The target is an NHR domain-containing protein from Tetraodon nigroviridis.

Target sequence: HSCGGSCLGPLTFHCQVLGDKVSLSHGCRLATRMESTFKNGLVFSSRPVSLKEKIHLKVVRSAPNWHGALRVGFTSVHPAGRSLPLAPMAIPDLSEKPNHWAAAVHESYCTAGSELKFWVSSGGKMFLHVNDKDLEILQGVDVSKPLWAMIDIYGQTSSIFL

Starting nanobody, numbered sequentially along the chain: QVQLQESGGGLVQAGGSLRLSCAASGNIYSIDFMGWYRQAPGKERELVAGIKSNGRTFYADSVKGRFTISRDNAKNTVYLQMNSLKPEDTAVYYCAVEALLRRDSVVIYAYWGQGTQVTVSS

Here is the predicted structure of the unmutated complex.
């Protein structure tokens, strides 16, 4: 893969700190949650992300067996410092804690083949790109600390590619 | 923002019944999902029952046939009728609401109640 000047390298999921029902493949770029549960699908980026860095996701699998869909956000808590097993759900189990920010994407935008991007601005606003539109979906992210992307492979969403 | 008001919990003997209610208020375009989760000490929060705006319902296997979920869309209120209660149903029950705040929003907003204790004594 190519990496220009001050490149941080390609983004992958953290390979060791995973939701209890998640498996990784394709060099830690494909994450799959067991379809027998709606929860325990939490994953993180393998490194901190930059402000304005767009985190690109493709929904690979989705099924109507559960309610809801993926949750996306950020945390300033280093994944390696977390106790396993991880919290079952990003919302509410992490989003109520300091240093975690998460938003739930409506299930109609998370069908198989859907592509989404999310990022945080220097002003602490989180944006989501879907259907050719950029939308502010959250604010108040603390950008004074390093941030990891946080994704919950929740509900109907069962497999995502980074 | 959206506020949730929960009621109906308490202490009941095994075999008894309770009815939980949860009313959502605030500036809401539509409510896509309303439901109940529960958490017993030392356990993960689990889905108990849920109902979508189109009437589709979800139940945990452990409560099927005993619990009934319903909603009153005019009052933005969800009800959980809990019959034939068992000591194993003892938990804090959390109302959960997922709502759209604007017609064309791409995010759903998840709101959680403060929790209602249900205690089933033998």
């Amino acid at each position: 893969h190519s990496c220009g000047g001050s490149c941080l390298g390609p983004l992958t999921f953290h390979c060791q700190v995973l939701g209890d029902k998640v498996s990784l493949s394709h060099g830690c770029r494909l994450a799959t949650r067991m379809e027998s549960t709606f929860k325990n699908g939490l994953v993180f980026s393998s490194r901190p992300v930059s402000l304005k860095e767009k985190i690109h996701l493709k929904v690979v699998r989705s099924a109507p067996n559960w309610h809801g869909a993926l949750r996306v956000g950020f945390t300033s808590v280093h994944p390696a410092g977390r106790s396993l097993p991880l919290a079952p759900m990003a919302i509410p189990d992490l989003s109520e804690k300091p240093n975690h920010w998460a938003a739930a994407v409506h299930e109609s935008y998370c069908t198989a083949g859907s592509e989404l991007k999310f990022w945080v601005s220097s002003g602490g606003k989180m944006f989501l790109h879907v259907n050719d539109k950029d939308l502010e979906i959250l604010q108040g992210v603390d950008v004074s600390k390093p941030l990891w992307a946080m994704i919950d492979i929740y509900g109907q969403t069962s497999s995502i590619f980074l | 923002q959206v506020q949730l008001q929960e009621s109906g919990g308490g202490l009941v003997q095994a075999g008894g019944s309770l009815r939980l209610s949860c009313a959502a208020s605030g500036n809401i375009y539509s409510i896509d999902f309303m439901g109940w989760y529960r958490q017993a000490p030392g356990k993960e929060r689990e889905l108990v029952a849920g109902i979508k705006s189109n009437g589709r319902t979800f139940y945990a296997d452990s409560v099927k046939g005993r619990f009934t979920i319903s909603r009153d869309n005019a009052k933005n209120t969800v009800y959980l009728q809990m019959n034939s209660l068992k000591p194993e149903d003892t938990a804090v029950y959390y109302c959960a609401v997922e709502a759209l705040l604007r017609r064309d929003s791409v995010v759903i907003y998840a709101y959680w109640g403060q929790g209602t204790q249900v205690t089933v004594s033998s």

All structures and outcomes here are computed predictions, and none has been confirmed by experiment.

The first mutant, V107F, gave a predicted loss against the starting design. Val107, in the binder's CDR3 loop, had rested against target Ala104 and Ile137. Phenylalanine kept only Ile137, and binder Leu100 lost contact with target His106, suggesting that the ring fitted poorly.

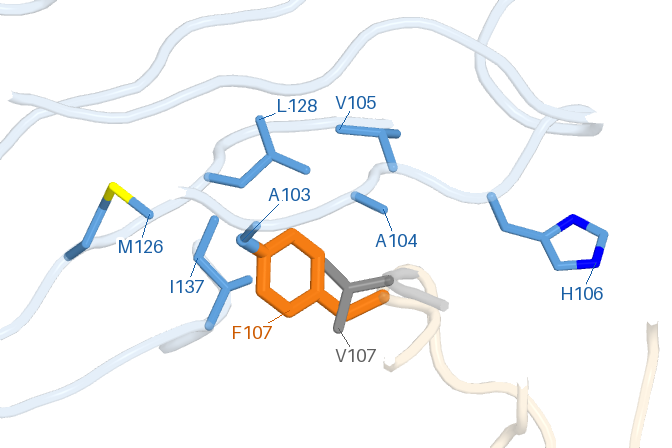
V107F near target Ala104 and Ile137, with the old side chain gray, the new one orange and target residues blue. Here and below, any dashes link polar atoms that lie close in one sampled model; the text follows the consensus of the predictions, so the two can differ.

R56V+I108V brought a predicted gain and became the current lead. In CDR2, Val56 gave up arginine's hydrogen bond to the target Pro64 backbone. In CDR3, the smaller Val108 preserved isoleucine's backbone hydrogen bond with target Ala104 and its packing against Ala104 and His106. Framework Leu47 also picked up target Trp66.

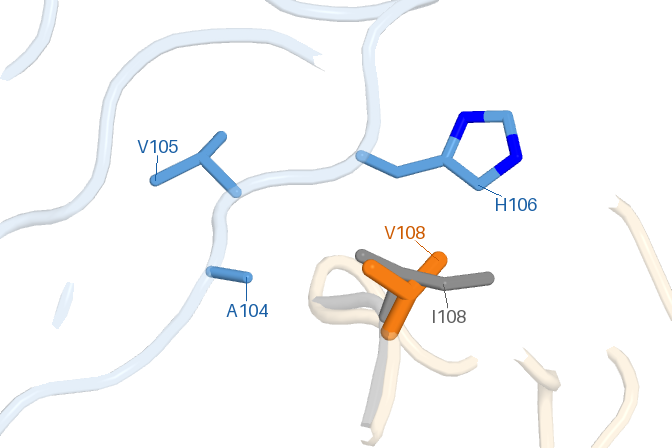
I108V beside target Ala104, Val105 and His106.

V56R made no appreciable difference, so the lead kept valine. Arginine recovered its hydrogen bond to target Pro64, apparently to little benefit. This reversal pointed to I108V as the source of the previous gain.

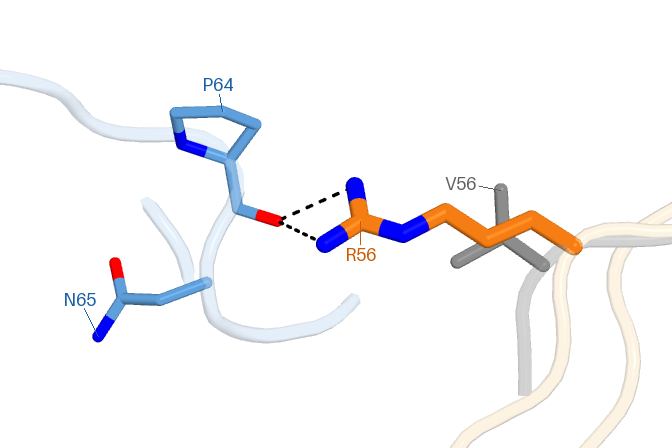
V56R with target Pro64 and Asn65.

A predicted gain followed L100F in CDR3, and the substitution was carried forward. Both side chains lay against target His106, but an aromatic ring may offer histidine a broader surface. Elsewhere, binder Glu98 met target His67, and binder Tyr109 hydrogen-bonded to the target Ile137 backbone.

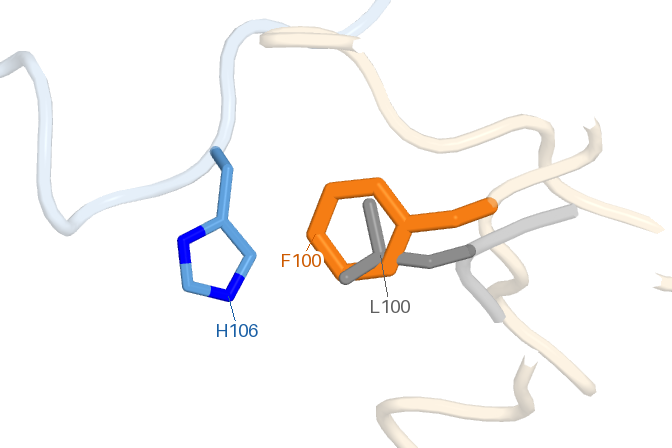
L100F next to target His106.

F58L+F100V produced a predicted loss. In CDR2, Leu58 held on to target His67 but lost Trp66, while Val100 only grazed target His106. Each substitution replaced a ring with something smaller, and either could have been responsible.

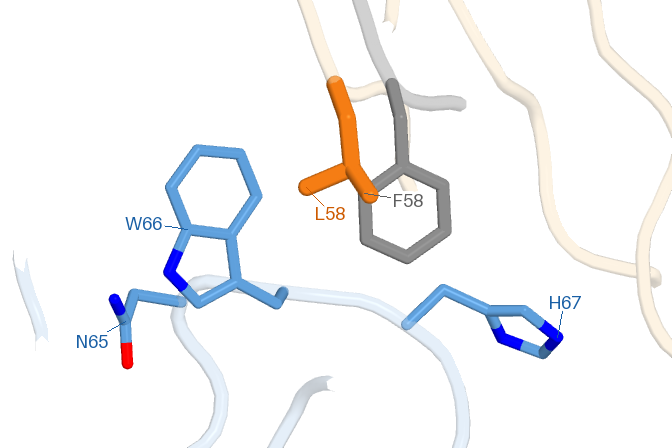
F58L alongside target Asn65, Trp66 and His67.

With V107M, the result was a predicted loss. Methionine added target Ala103 and Val105 to valine's contacts, yet binder Tyr109 lost its hydrogen bond to target Ile137. As with phenylalanine, extra bulk here may have disturbed neighboring interactions.

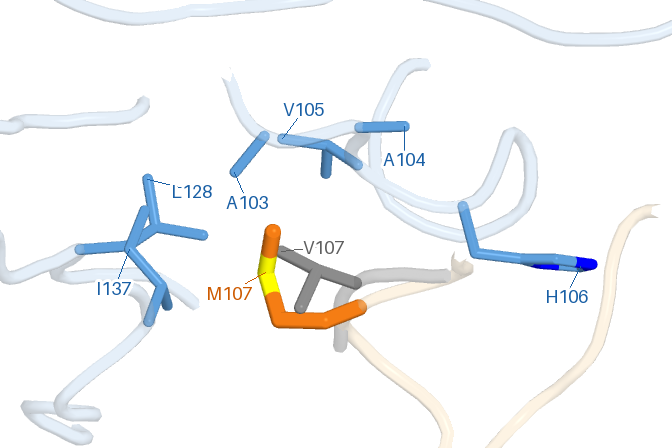
V107M among target Ala103, Ala104, Val105 and Ile137.

F33L, in CDR1, caused a large predicted loss. Leucine still touched target His67, as phenylalanine had, but binder Glu98 lost both its hydrogen bond and its packing there. The phenyl ring may have helped organize the binder around that histidine.

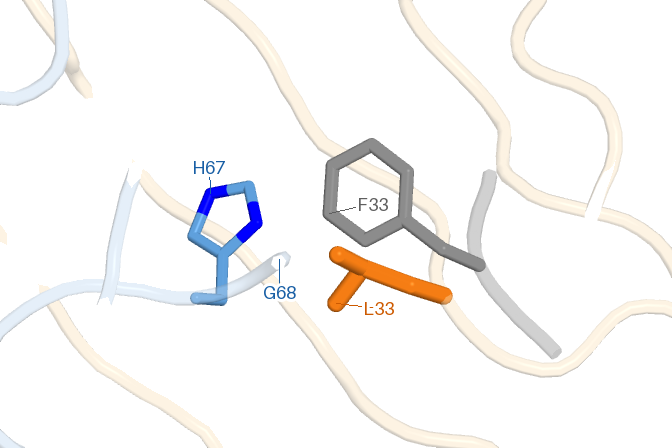
F33L beside target His67 and Gly68.

V106Y left the prediction essentially unchanged and was not kept. In CDR3, Val106 shared a backbone hydrogen bond with target His106 and nestled against target Tyr109, Leu128, Val130 and Leu135. Tyrosine retained all this, reached Lys133 and hydrogen-bonded to the target backbone at Val130 and Lys133. The contacts did not explain why these additions brought nothing.

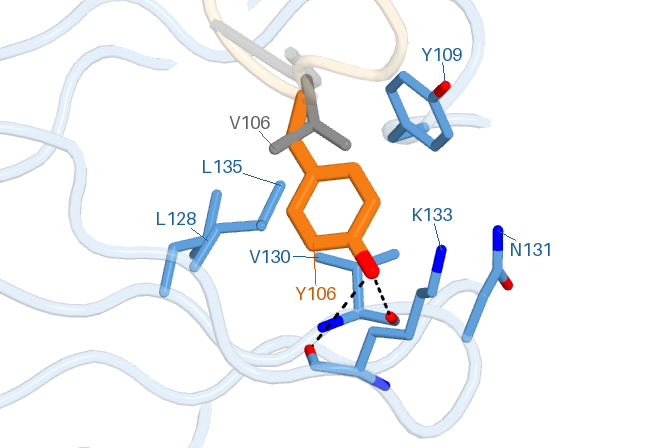
V106Y amid target Tyr109, Val130, Lys133 and Leu135.

S105R led to a predicted loss. This CDR3 serine had only brushed target Tyr109, and arginine did little more with Tyr109 and His106. Binder Asp104 gained a backbone hydrogen bond to that tyrosine, but binder Val107 lost target Ala104, so the cost may have been indirect.

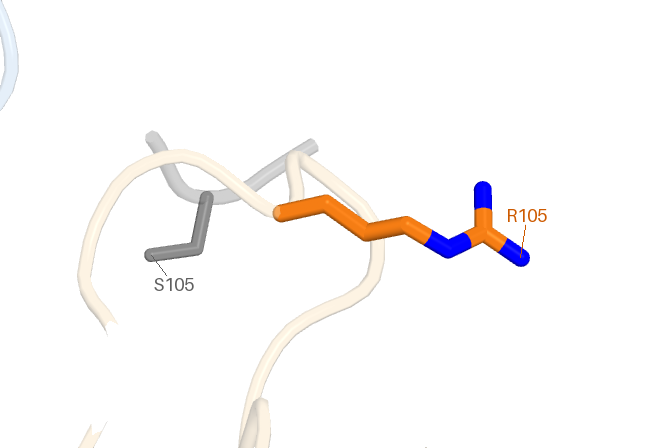
S105R, with no target residue near enough to draw.

A110I delivered a predicted gain and joined the current lead. Alanine, late in CDR3, had scarcely reached target Ile91, whereas isoleucine settled against both Ile91 and Ala104. The larger hydrophobic side chain probably filled space left empty over these nonpolar residues.

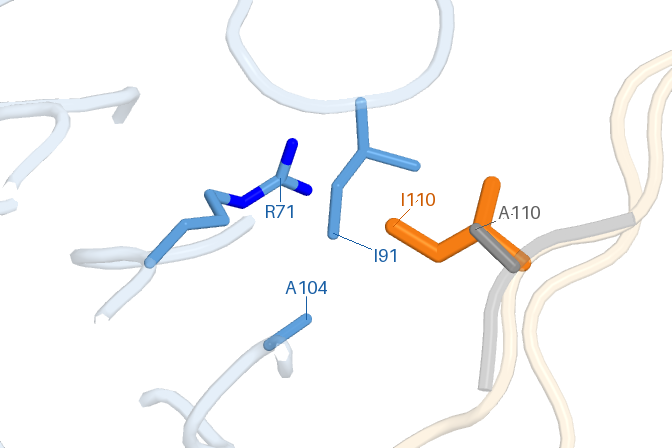
A110I with target Arg71, Ile91 and Ala104.

For F33H+V106W, the predicted loss was large. His33 stayed against target His67 and added a hydrogen bond, while Trp106 extended valine's contacts to target Leu128 and Lys133. However, framework Glu46 lost its salt bridge to target Lys39. The earlier single mutants cast more suspicion on position 33, though neither substitution was tested alone.

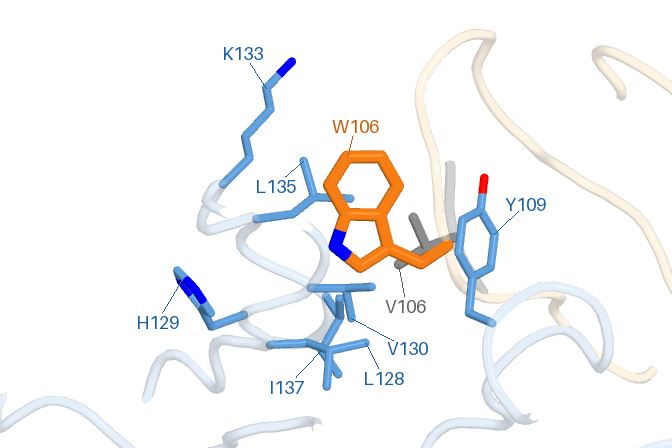
V106W among target Tyr109, Leu128, Val130, Lys133 and Leu135.

Y109F+I110F resulted in a large predicted loss. Binder residue 109 lost its faint contact with target Ile137, and Phe110 merely skimmed target Arg71 and Ile91 where isoleucine had engaged Ile91 and Ala104. Framework Arg45 also came away from target Met89. A rigid ring may not suit position 110, although the missing hydroxyl at 109 could have mattered too.

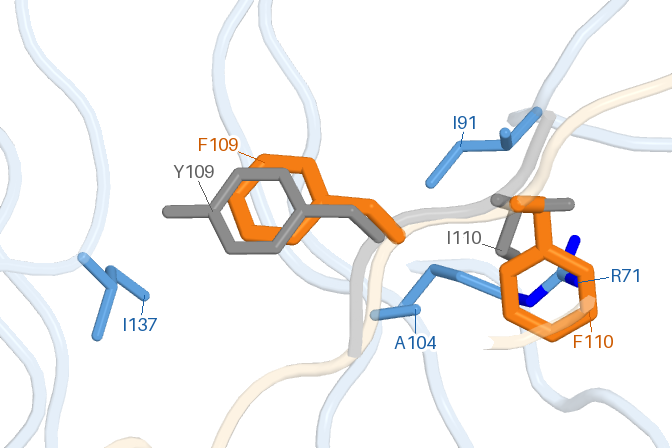
Y109F and I110F near target Arg71, Ile91, Ala104 and Ile137.

V108A incurred a large predicted loss. The backbone hydrogen bond with target Ala104 survived, but alanine no longer reached His106. Since valine had also apparently outperformed isoleucine, this position seemed to favor an intermediate size.

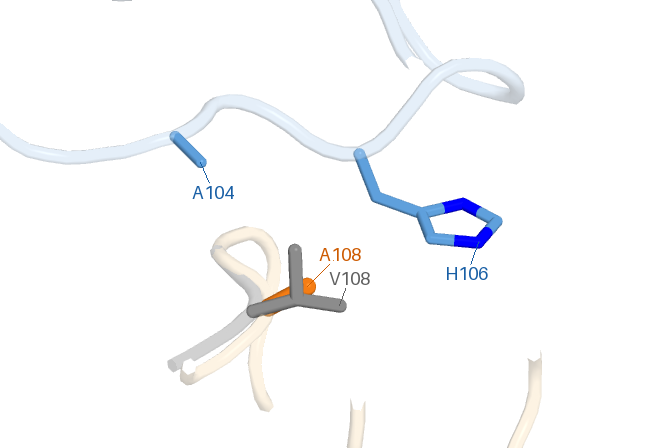
V108A beside target Ala104 and His106.

A large predicted loss came with F100Y+Y109P. Tyr100 remained against target His106 and hydrogen-bonded to it, while binder Asp32 lost its own bond to that histidine. Pro109 made no lasting target contact, and neighboring Ile110 lost target Ile91. Proline restricts the backbone and may have distorted CDR3, but its effect could not be separated from tyrosine's.

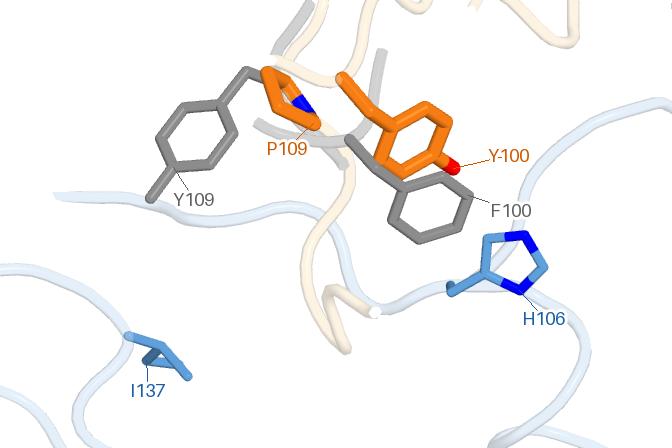
F100Y and Y109P with target His106 and Ile137.

D32N, in CDR1, registered a predicted loss. Asparagine preserved aspartate's hydrogen bond to target His106 and removed a negative charge near target Glu107. That would ordinarily be expected to help, so the contacts left this result unexplained.

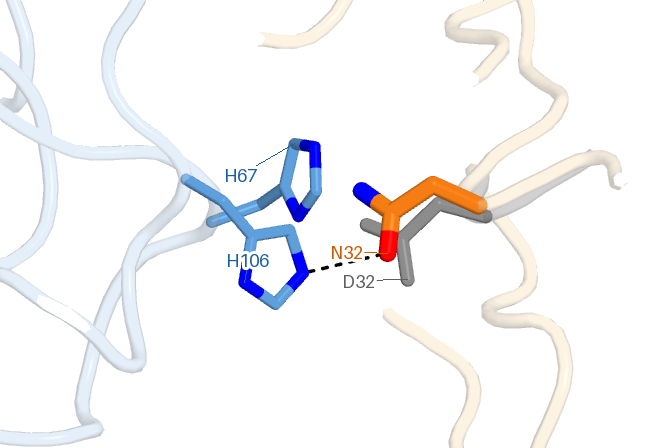
D32N near target His67 and His106.

F100G+V108T showed a large predicted loss. Glycine gave up the ring's contact with target His106, whereas threonine retained valine's contacts but introduced a polar hydroxyl. Framework contacts with target Lys39 also thinned. Lost packing, a more flexible loop or the added polarity could each have contributed.

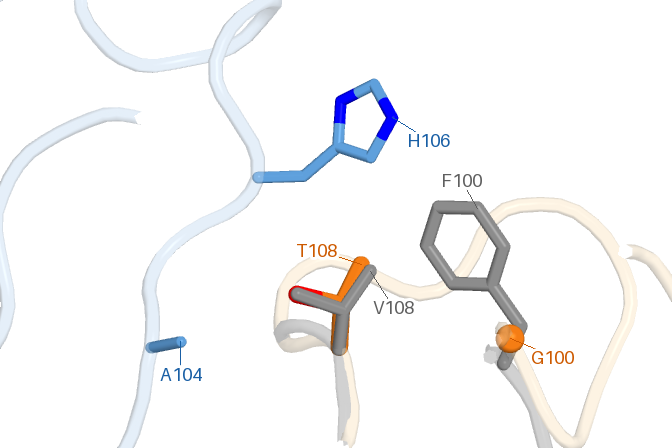
F100G and V108T alongside target Ala104 and His106.

V106I+I110F came out as a large predicted loss. Ile106 kept valine's contacts and added target Leu128, but Phe110 lost target Ala104, and the salt bridge from binder Glu46 to target Lys39 disappeared. Both mutants containing I110F had now fared badly, implicating the ring without isolating it.

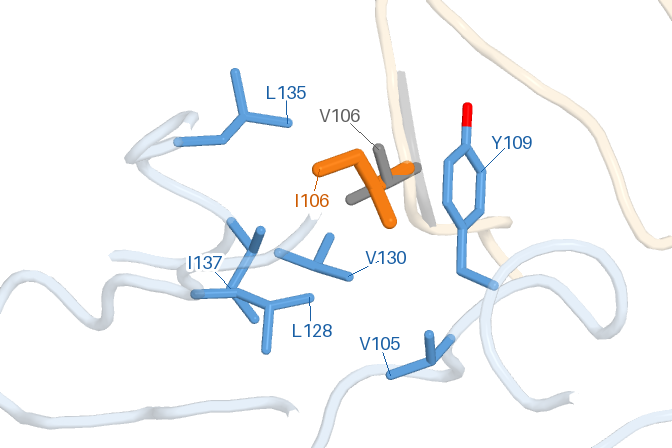
V106I amid target Tyr109, Leu128, Val130 and Leu135.

S105Y+Y109W yielded neither a predicted gain nor a loss, and the current lead stood. Tyr105 made only glancing contact with target His106 and Tyr109, and binder Trp109 with target Ile137. Like the residues they replaced, both seemed peripheral to the interface.

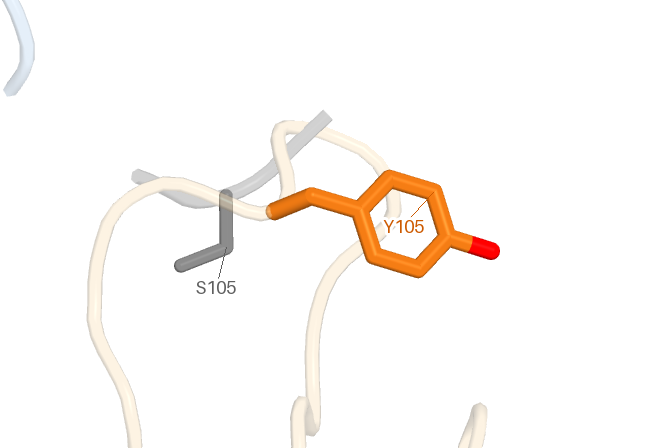
S105Y, with no target residue within drawing range.

The best design overall was R56V+L100F+I108V+A110I, a large predicted gain over the start, with a confidently modelled interface.

Final sequence: QVQLQESGGGLVQAGGSLRLSCAASGNIYSIDFMGWYRQAPGKERELVAGIKSNGVTFYADSVKGRFTISRDNAKNTVYLQMNSLKPEDTAVYYCAVEAFLRRDSVVVYIYWGQGTQVTVSS

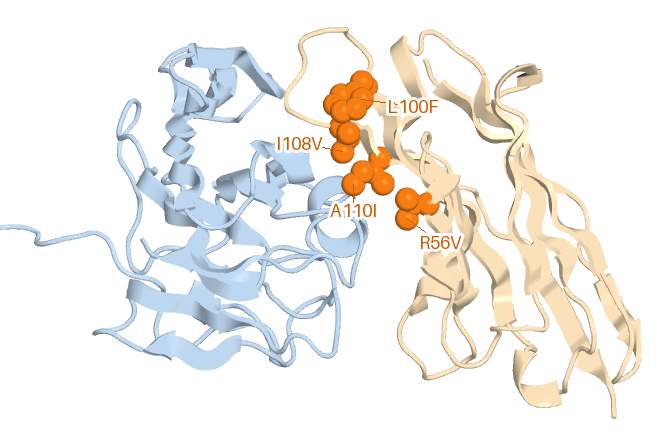
The final complex, with the target pale blue, the binder pale orange and side chains that differ from the start as orange spheres.

Against this target, the predictions favored a CDR3 whose backbone paired with target His106 and Ala104 through binder residues 106 and 108, supported by well-sized hydrophobic side chains. That meant phenylalanine at 100 and valine at 108 against target His106, valine at 107 against Ala104 and Ile137, and isoleucine at 110 against Ile91 and Ala104. Valine sufficed at binder position 106, where tyrosine was also tolerated, and position 56 accepted valine or arginine.

Outside CDR3, the favored design kept Phe33 and Phe58 around target His67, Asp32 bonded to target His106, and Lys52 paired with target Glu107. Its framework also took part, though it was never varied: Tyr37 and Leu47 covered target Phe38, while Glu44 and Glu46 formed salt bridges with target Lys39.

The predictions argued against leucine at binder position 33, asparagine at 32, arginine at 105, extra bulk at 107 and alanine at 108. Less certainly, because they came in pairs, they also disfavored small residues at 100, proline at 109 and phenylalanine at 110. A close fit appeared to matter more than added contacts.